# Binder variants against a UspA domain-containing protein

The target was a UspA domain-containing protein from Rhodobacterales.

Target sequence: MYNHILVPVAPDHINDCSQSLDAASRLLAEGGTVSVLSVLEELPSYIGSYFPPDQVRKSVSEFEDKLSSAMDTPKMATHVVTGHPTNSILDWAEKHKVDCIIVASHQPGLSDYLIGSTAARVVRHAHCSVVVLRGK

Starting binder: GPPPLSEAQRRNIATQLKFINKDAPPENAIKALLAFARASRPPPPTPEAVARLEENLAKYTGQPDEVRRLVRGLSPEDRRDAAALVERMMR

Folding the sequences together gives this model.
Amino acid sequence: MYNHILVPVAPDHINDCSQSLDAASRLLAEGGTVSVLSVLEELPSYIGSYFPPDQVRKSVSEFEDKLSSAMDTPKMATHVVTGHPTNSILDWAEKHKVDCIIVASHQPGLSDYLIGSTAARVVRHAHCSVVVLRGK
Amino acid sequence: GPPPLSEAQRRNIATQLKFINKDAPPENAIKALLAFARASRPPPPTPEAVARLEENLAKYTGQPDEVRRLVRGLSPEDRRDAAALVERMMR
Repeated sequence: MYNHILVPVAPDHINDCSQSLDAASRLLAEGGTVSVLSVLEELPSYIGSYFPPDQVRKSVSEFEDKLSSAMDTPKMATHVVTGHPTNSILDWAEKHKVDCIIVASHQPGLSDYLIGSTAARVVRHAHCSVVVLRGK
Repeated sequence: GPPPLSEAQRRNIATQLKFINKDAPPENAIKALLAFARASRPPPPTPEAVARLEENLAKYTGQPDEVRRLVRGLSPEDRRDAAALVERMMR
């Protein structure tokens, strides 16, 4: 059983993470917490330059609201950061004393674009337990 | 130059653009989508789907050759989103 479980969720899968959340609930110690983290990549300047900075900040706030609404449970706090996904997941877990990270594939069979480099780097570099969910 | 976007980066950025572009001025939304397409290198779509998207974007931008090249660089999901955005603007 774990006291603080981190569930990273790719921004395009915030409505498709029920397996990870179910696993978190089953592995959580009484009185423990689940943190849901979504990492937004920094927009490259050749894309971001078309938008005022306040418009970008507003869109991040709208995404935060969408993530929070998708999790609709008092046990799961949601967080959004901007940065590199693997580094942000690892840094967040260390800073907040996470003792388990749950990563999952959202496609049947092995999908390289979800659990390839990000999941593999989290498994290799995390200082806590990592649960890898396969299948879907 | 900078390395091309990975598939994970493309999906992440495409999701962000959906939130930004729904409220952005149409010209800025299209330019950002075209710049995103230049950074992406997915397999080409079917000829019919490409022709429809290219025709609509060419009418809006006035740049048919650039639109054609860029649309062929979009992922299937991003191409669908760009097509829907452009169709709303054509109304």

All structures and binding effects described here were predicted by computation, and none was measured.

## 1. Position 16

The binder containing leucine in place of Gln16 was predicted to bind far more loosely than the starting design, which remained the current lead. From helix 1, Gln16 had rested against target Leu40 and Leu43 and hydrogen-bonded to the backbone of target Glu41. Leucine cannot form that bond, which may have mattered in this binder, but the variant could not be placed reliably on the target.

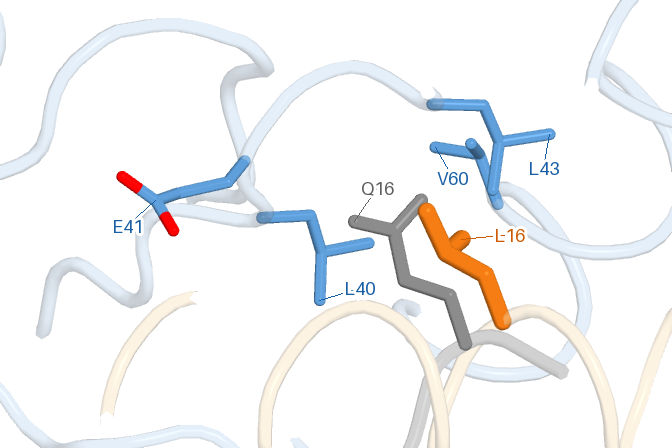
Leucine (orange) in place of binder Gln16 (gray), with target Leu40, Glu41, Leu43 and Val60 (blue). In every panel, a dashed line is a polar contact in that particular model; the discussion ignores those that don't recur across predictions.

## 2. Position 12

Aspartate in place of Asn12 hurt predicted binding. This helix 1 asparagine had touched target Pro11, Leu40 and Glu41 and hydrogen-bonded to the backbone of Val39 and Glu41. Aspartate, which lacks the amide's hydrogen-bond donor, lost these contacts and set a negative charge near Glu41, probably repelling it. A new backbone hydrogen bond between binder Asp23 and target Gln55 did not compensate.

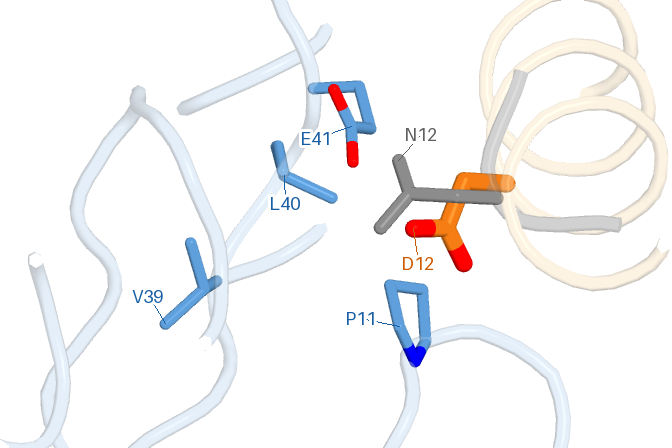
Aspartate in place of binder Asn12, with target Pro11, Val39, Leu40 and Glu41.

## 3. Positions 11, 15 and 31

This variant was modeled with serine in place of Arg11, tyrosine in place of Thr15 and valine in place of Lys31, and binding appeared severely impaired. In helix 1, Arg11 had formed a salt bridge with target Asp12 and a hydrogen bond to target His13, while Thr15 met target Pro11. Lys31, in helix 2, had leaned on target Tyr50. No dependable complex emerged, and no single mutation could be blamed.

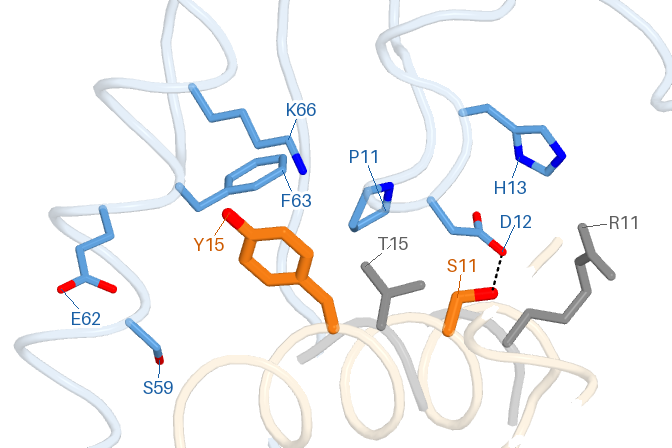
Serine in place of binder Arg11 and tyrosine in place of Thr15, with target residues including Pro11, Asp12, His13 and Phe63.

## 4. Position 24

Putting leucine in place of Ala24 left the current lead's predicted grip about the same, and the mutation was not kept. The larger loop residue preserved alanine's contact with target Phe51 and also reached target Gln55, so extra contact alone brought no evident benefit.

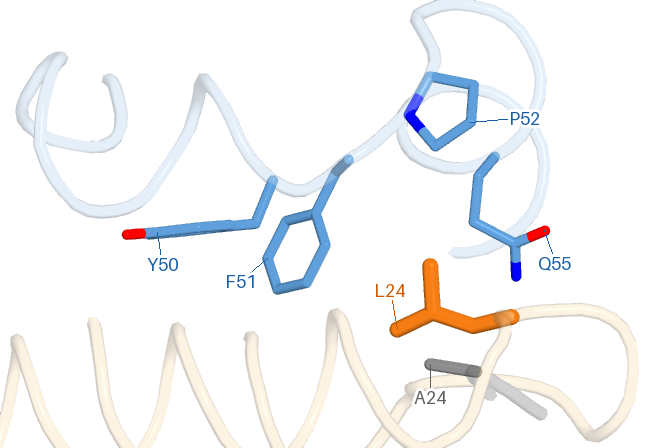
Leucine in place of binder Ala24, with target Tyr50, Phe51, Pro52 and Gln55.

## 5. Position 36

With leucine in place of Phe36, computed affinity was higher, and this variant became the current lead. Both side chains reached from helix 2 to target Ile47. Elsewhere, binder Ile13, Ala32 and Ala35 lost their packing against target Leu43, Tyr50 and Tyr46, respectively. The smaller leucine may have fitted Ile47 more comfortably, although the contacts themselves did not explain the gain.

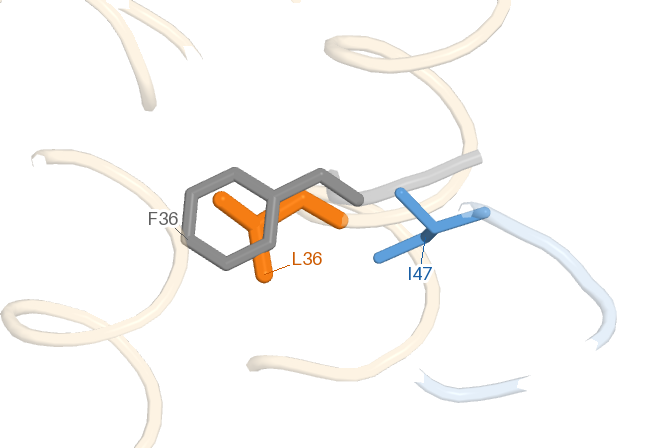
Leucine in place of binder Phe36, with target Ile47.

## 6. Positions 11, 19 and 32

The sequence containing serine in place of Arg11, glycine in place of Phe19 and tyrosine in place of Ala32 was predicted to bind much more loosely. Phe19, in helix 1, had covered Ser59, Glu62, Phe63 and Lys66 on a target helix, and Ala32 had sat against target Phe51. Losing the ring, losing the salt bridge to target Asp12 or crowding Phe51 could each have contributed, but the variant's placement was too uncertain to tell.

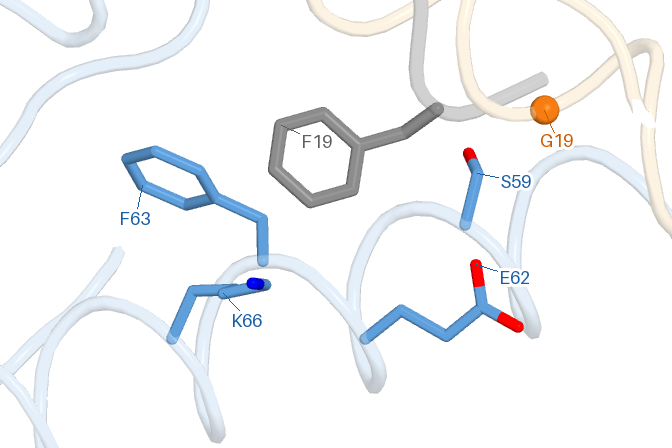
Glycine in place of binder Phe19, laid onto the earlier design's pose, with target Ser59, Glu62, Phe63 and Lys66.

## 7. Position 21

Phenylalanine in place of Asn21 helped predicted binding and was carried forward. At the end of helix 1, asparagine had only grazed target Phe51, and phenylalanine made no lasting target contact in this variant. Binder Ile13 regained target Leu43, while binder Ile20 lost a backbone hydrogen bond to target Gln55. The benefit may have been indirect, perhaps through the seating of the helix.

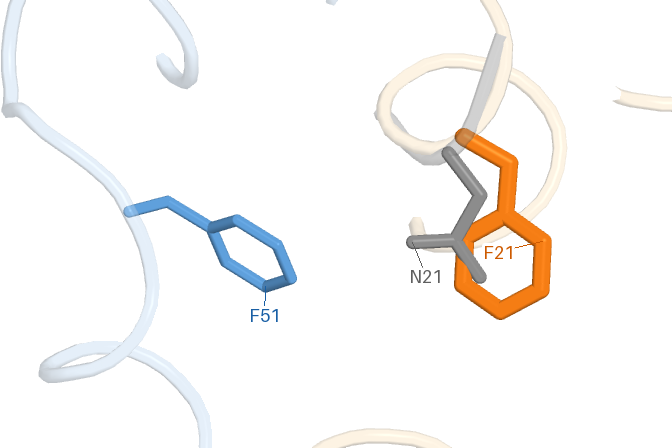
Phenylalanine in place of binder Asn21, with target Phe51.

## 8. Position 7

Threonine in place of Glu7 appeared to leave modeled binding unaffected, and the current lead stood. Neither residue at this helix 1 position engaged the target consistently, and renewed contact between binder Ala32 and target Tyr50 made no evident difference.

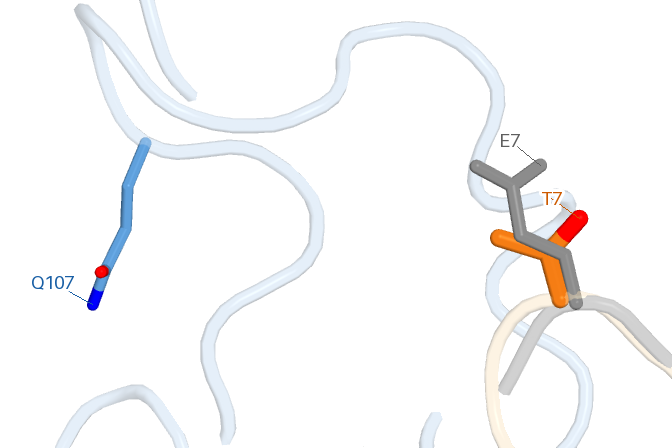
Threonine in place of binder Glu7, with target Gln107.

## 9. Position 4

Introducing arginine in place of Pro4 improved the predicted grip, and the variant became the current lead. Proline, in the loop before helix 1, had made no regular contact with the target, whereas arginine lay against target Tyr46. Its long side chain and flat, positively charged tip suit an aromatic ring, which plausibly explained the gain.

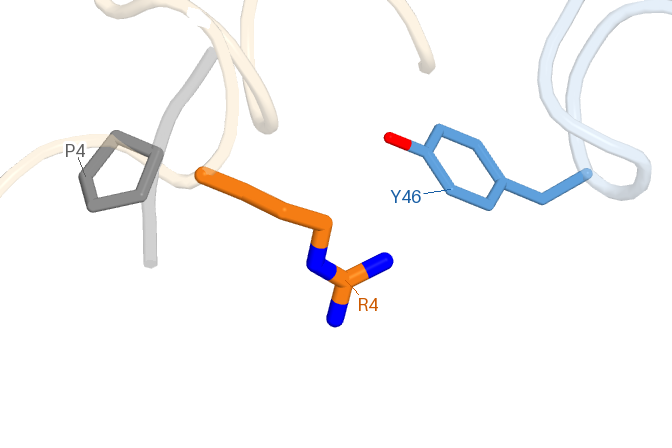
Arginine in place of binder Pro4, with target Tyr46.

## 10. Position 24

With asparagine in place of Ala24, computed affinity was lower than that of the current lead. Both residues touched target Phe51, so the contacts offered no clear explanation. A short amide may have been costly to hold beside the ring without a hydrogen-bond partner on the target.

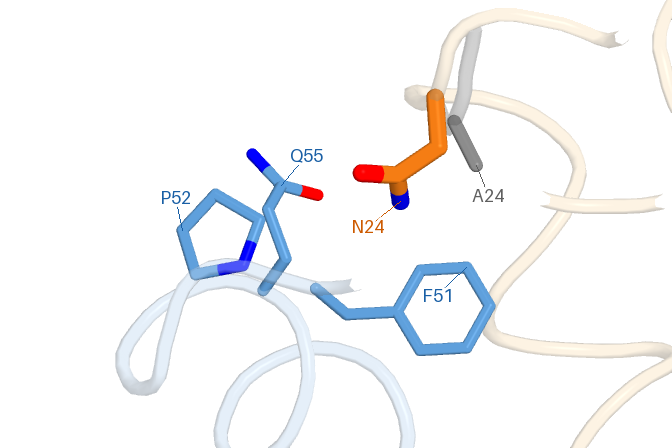
Asparagine in place of binder Ala24, with target Phe51, Pro52 and Gln55.

## 11. Positions 16, 20 and 35

The sequence containing isoleucine in place of Gln16, threonine in place of Ile20 and leucine in place of Ala35 was predicted to bind far more loosely, with no trustworthy bound arrangement. It removed the amide that bonded to target Glu41, put a smaller, more polar residue where Ile20 had met target Phe51 and Ser59, and added bulk where Ala35 had just brushed target Tyr46 and Ile47. These effects could not be separated.

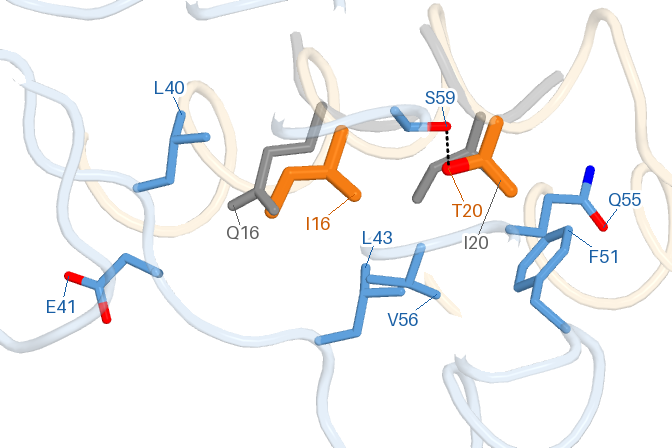
Threonine in place of binder Ile20 and isoleucine in place of Gln16, with target residues including Leu40, Glu41, Phe51 and Ser59.

## 12. Positions 11, 19 and 36

Together, lysine in place of Arg11, proline in place of Phe19 and glutamine in place of Leu36 badly hurt predicted binding, and the complex could not be modeled with confidence. Lysine retained the charge that had paired with target Asp12. Proline, however, removed the ring from target Phe63 and its neighbors and could have distorted helix 1, while glutamine offered target Ile47 a polar partner. Each mutation's share remained unknown.

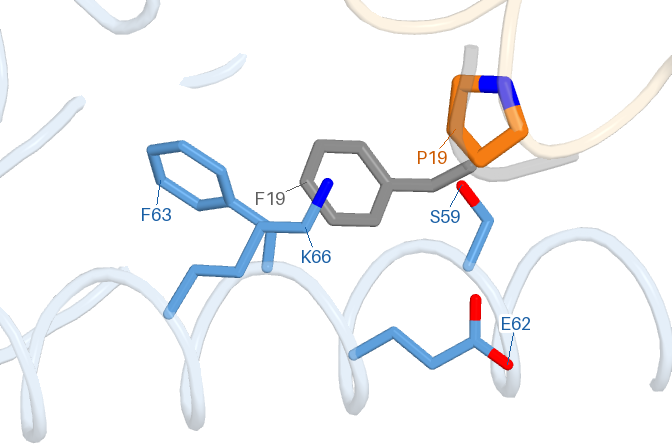
Proline in place of binder Phe19, with target Ser59, Glu62, Phe63 and Lys66.

## 13. Position 85

When isoleucine in place of Leu85 was modeled, binding appeared unaffected, and the current lead stayed as it was. The two similar side chains occupied a site in helix 5 where neither kept contact with the target.

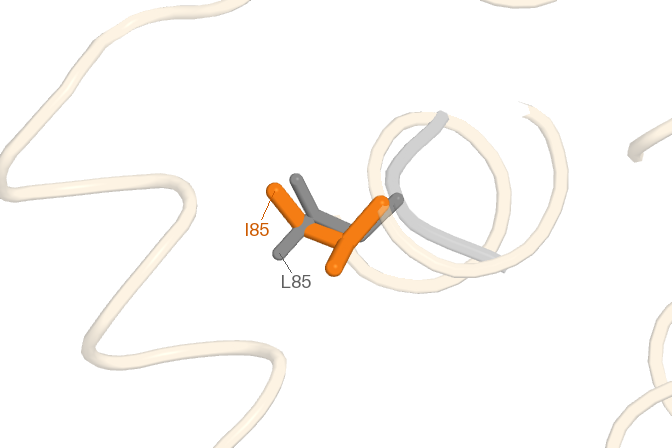
Isoleucine in place of binder Leu85, with no target residue near enough to draw.

## 14. Position 5

Placing serine in the current lead in place of Leu5 greatly loosened its predicted grip. This loop leucine had nestled against target Pro44, whereas serine merely skimmed target Ser117. Binder Ile13 also lost target Leu43, and a new hydrogen bond from binder Gln9 to target Glu41 did not make up the difference. Nonpolar cover over this target loop therefore seemed important.

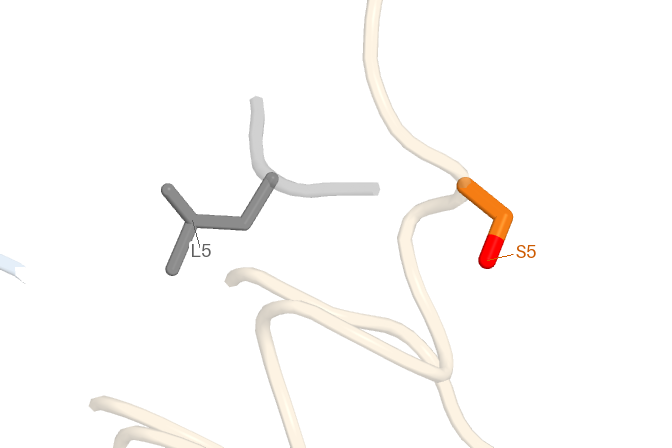
Serine in place of binder Leu5, with the old binder laid onto the new pose and no target residue near enough to draw.

## 15. Position 12

With aspartate in place of Asn12, now tested in the current lead, computed affinity was again lower. This time aspartate held on to target Pro11 and Glu41, including the bond to the Glu41 backbone, but lost target Leu40 and the bond to Val39. Both tests suggested that a neutral amide suited this site better than an acid beside Glu41.

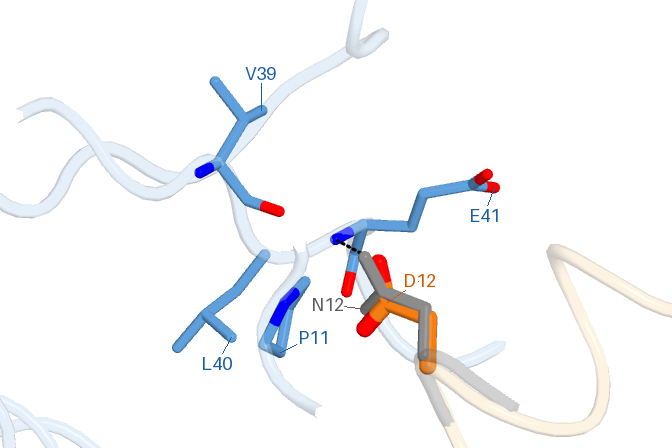
Aspartate in place of binder Asn12, beside target Pro11, Val39, Leu40 and Glu41.

## 16. Position 16

The sequence containing leucine in place of Gln16 was predicted to bind about as tightly as the current lead, and it was not adopted. Leucine gave up the bond to target Glu41 but kept target Leu40 and Leu43 and added Ser59 and Val60. Binder Thr15 gained target Phe63, binder Ile13 lost target Leu43, and binder Ile20 traded packing against target Ser59 for a backbone hydrogen bond to it.

The same mutation had been very damaging in the starting design. Perhaps the mutations kept since then steadied the complex enough for new packing to offset the missing bond.

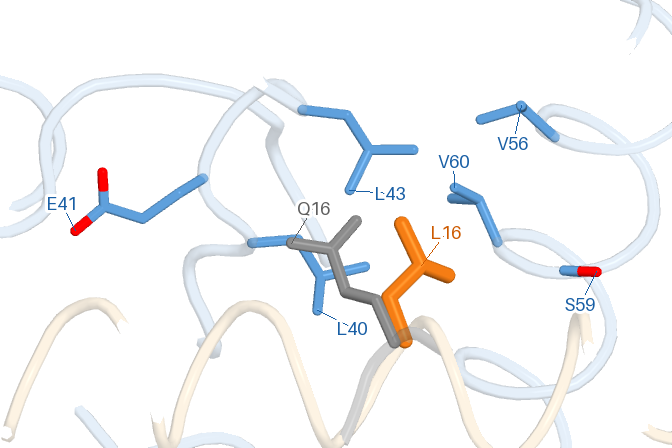
Leucine in place of binder Gln16, with target residues including Leu40, Glu41, Leu43, Ser59 and Val60.

## 17. Position 20

Valine in place of Ile20 was neutral for predicted binding and was not kept. Although one carbon smaller, it preserved the packing of helix 1 against target Phe51 and Ser59 and the backbone hydrogen bond to target Gln55, so that carbon seemed dispensable.

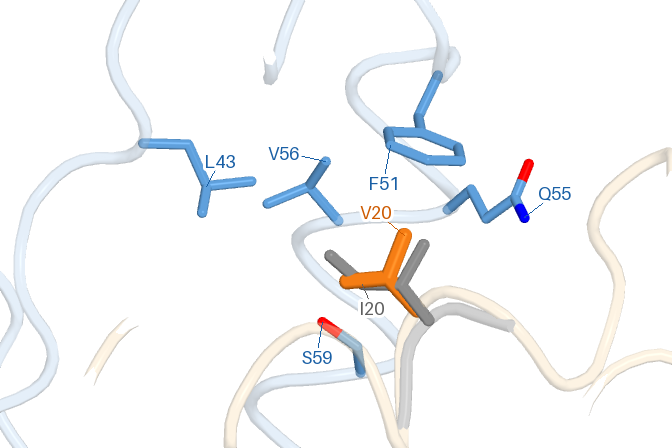
Valine in place of binder Ile20, with target Leu43, Phe51, Gln55, Val56 and Ser59.

## 18. Positions 17, 24 and 85

This variant was modeled with phenylalanine in place of Leu17, glutamine in place of Ala24 and isoleucine in place of Leu85. Binding appeared enhanced, and all three passed into the current lead. In helix 1, Phe17 met target Ile47, whereas leucine had met target Phe51. Gln24 kept the loop's contact with Phe51 and also touched and hydrogen-bonded to target Gln55. Ile85 made no persistent target contact.

Elsewhere, binder Arg88 gained a salt bridge with target Asp12, binder Lys22 gained a backbone hydrogen bond to Gln55, and target Leu43 switched from binder Gln16 to Ile20. Binder Asp23 lost both its salt bridge with target Lys58 and its proximity to the like-charged target Glu62. Since Ile85 alone had been neutral, positions 17 and 24 were the likelier contributors, but neither mutation was tested separately.

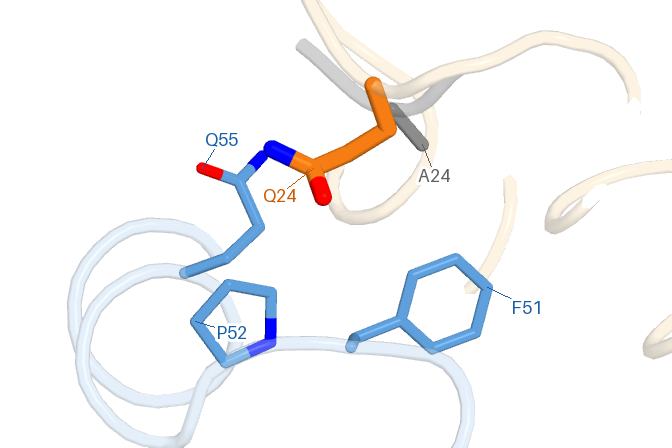
Glutamine in place of binder Ala24, with target Phe51, Pro52 and Gln55.

## 19. Position 20

Putting leucine in place of Ile20 left the predicted grip essentially unchanged, and the current lead kept isoleucine. Leucine maintained contact with target Phe51 and Ser59 and the backbone bond to Gln55, while exchanging packing against target Leu43 for Gln55 and Val56. The site seemed to accept several aliphatic shapes.

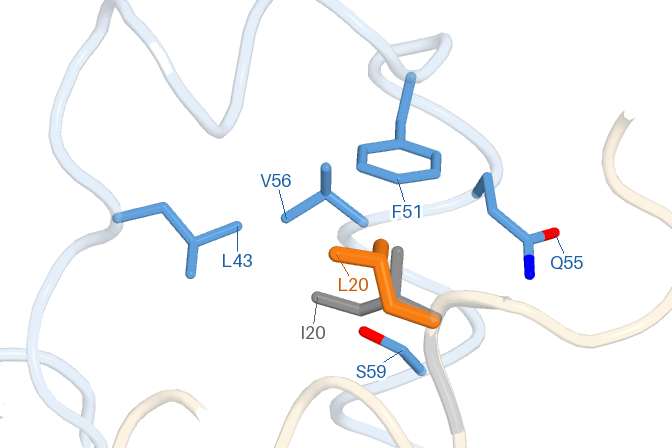
Leucine in place of binder Ile20, with target Leu43, Phe51, Gln55, Val56 and Ser59.

## What the target wanted from a binder

The best design overall was variant 18, predicted to bind far better than the start. It differed by carrying Arg4, Phe17, Phe21, Gln24, Leu36 and Ile85.

Final binder: GPPRLSEAQRRNIATQFKFIFKDQPPENAIKALLALARASRPPPPTPEAVARLEENLAKYTGQPDEVRRLVRGLSPEDRRDAAAIVERMMR

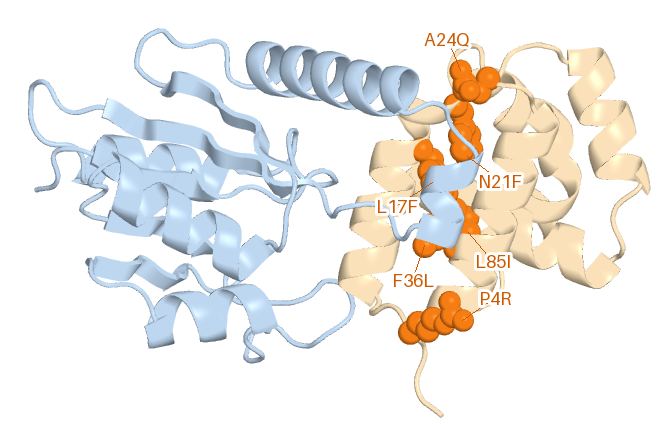
The whole final complex, with the target pale blue, the binder pale orange and side chains that differ from the start as orange spheres.

The predictions favored an interface carried mainly by binder helix 1. Its polar contacts came from neutral amides, Asn12 and Gln16, bonding to the target backbone around Glu41, and from Arg11, which joined Arg88 of helix 5 in pairing with target Asp12. Its nonpolar contacts included Ile13 on target Leu43 and Pro44, Phe19 on the target helix around Phe63, and isoleucine, valine or leucine at position 20. Arg11 and Phe19 were changed only in combinations, and Ile13 never, so their individual importance remained an inference.

Around that helix, the predictions favored covering the target from Pro44 to Phe51, with binder Leu5 on Pro44, Arg4 on Tyr46 and Leu36 on Ile47. They also favored binder Phe21, which rested on target Phe51 in the final complex, and the combination containing Phe17 and Gln24.

They disfavored aspartate at binder position 12, serine at 5 and asparagine at 24, along with the combinations that replaced Arg11, removed the Phe19 ring or made position 20 polar. Leucine at position 16 was a risk whose predicted cost depended on the rest of the binder.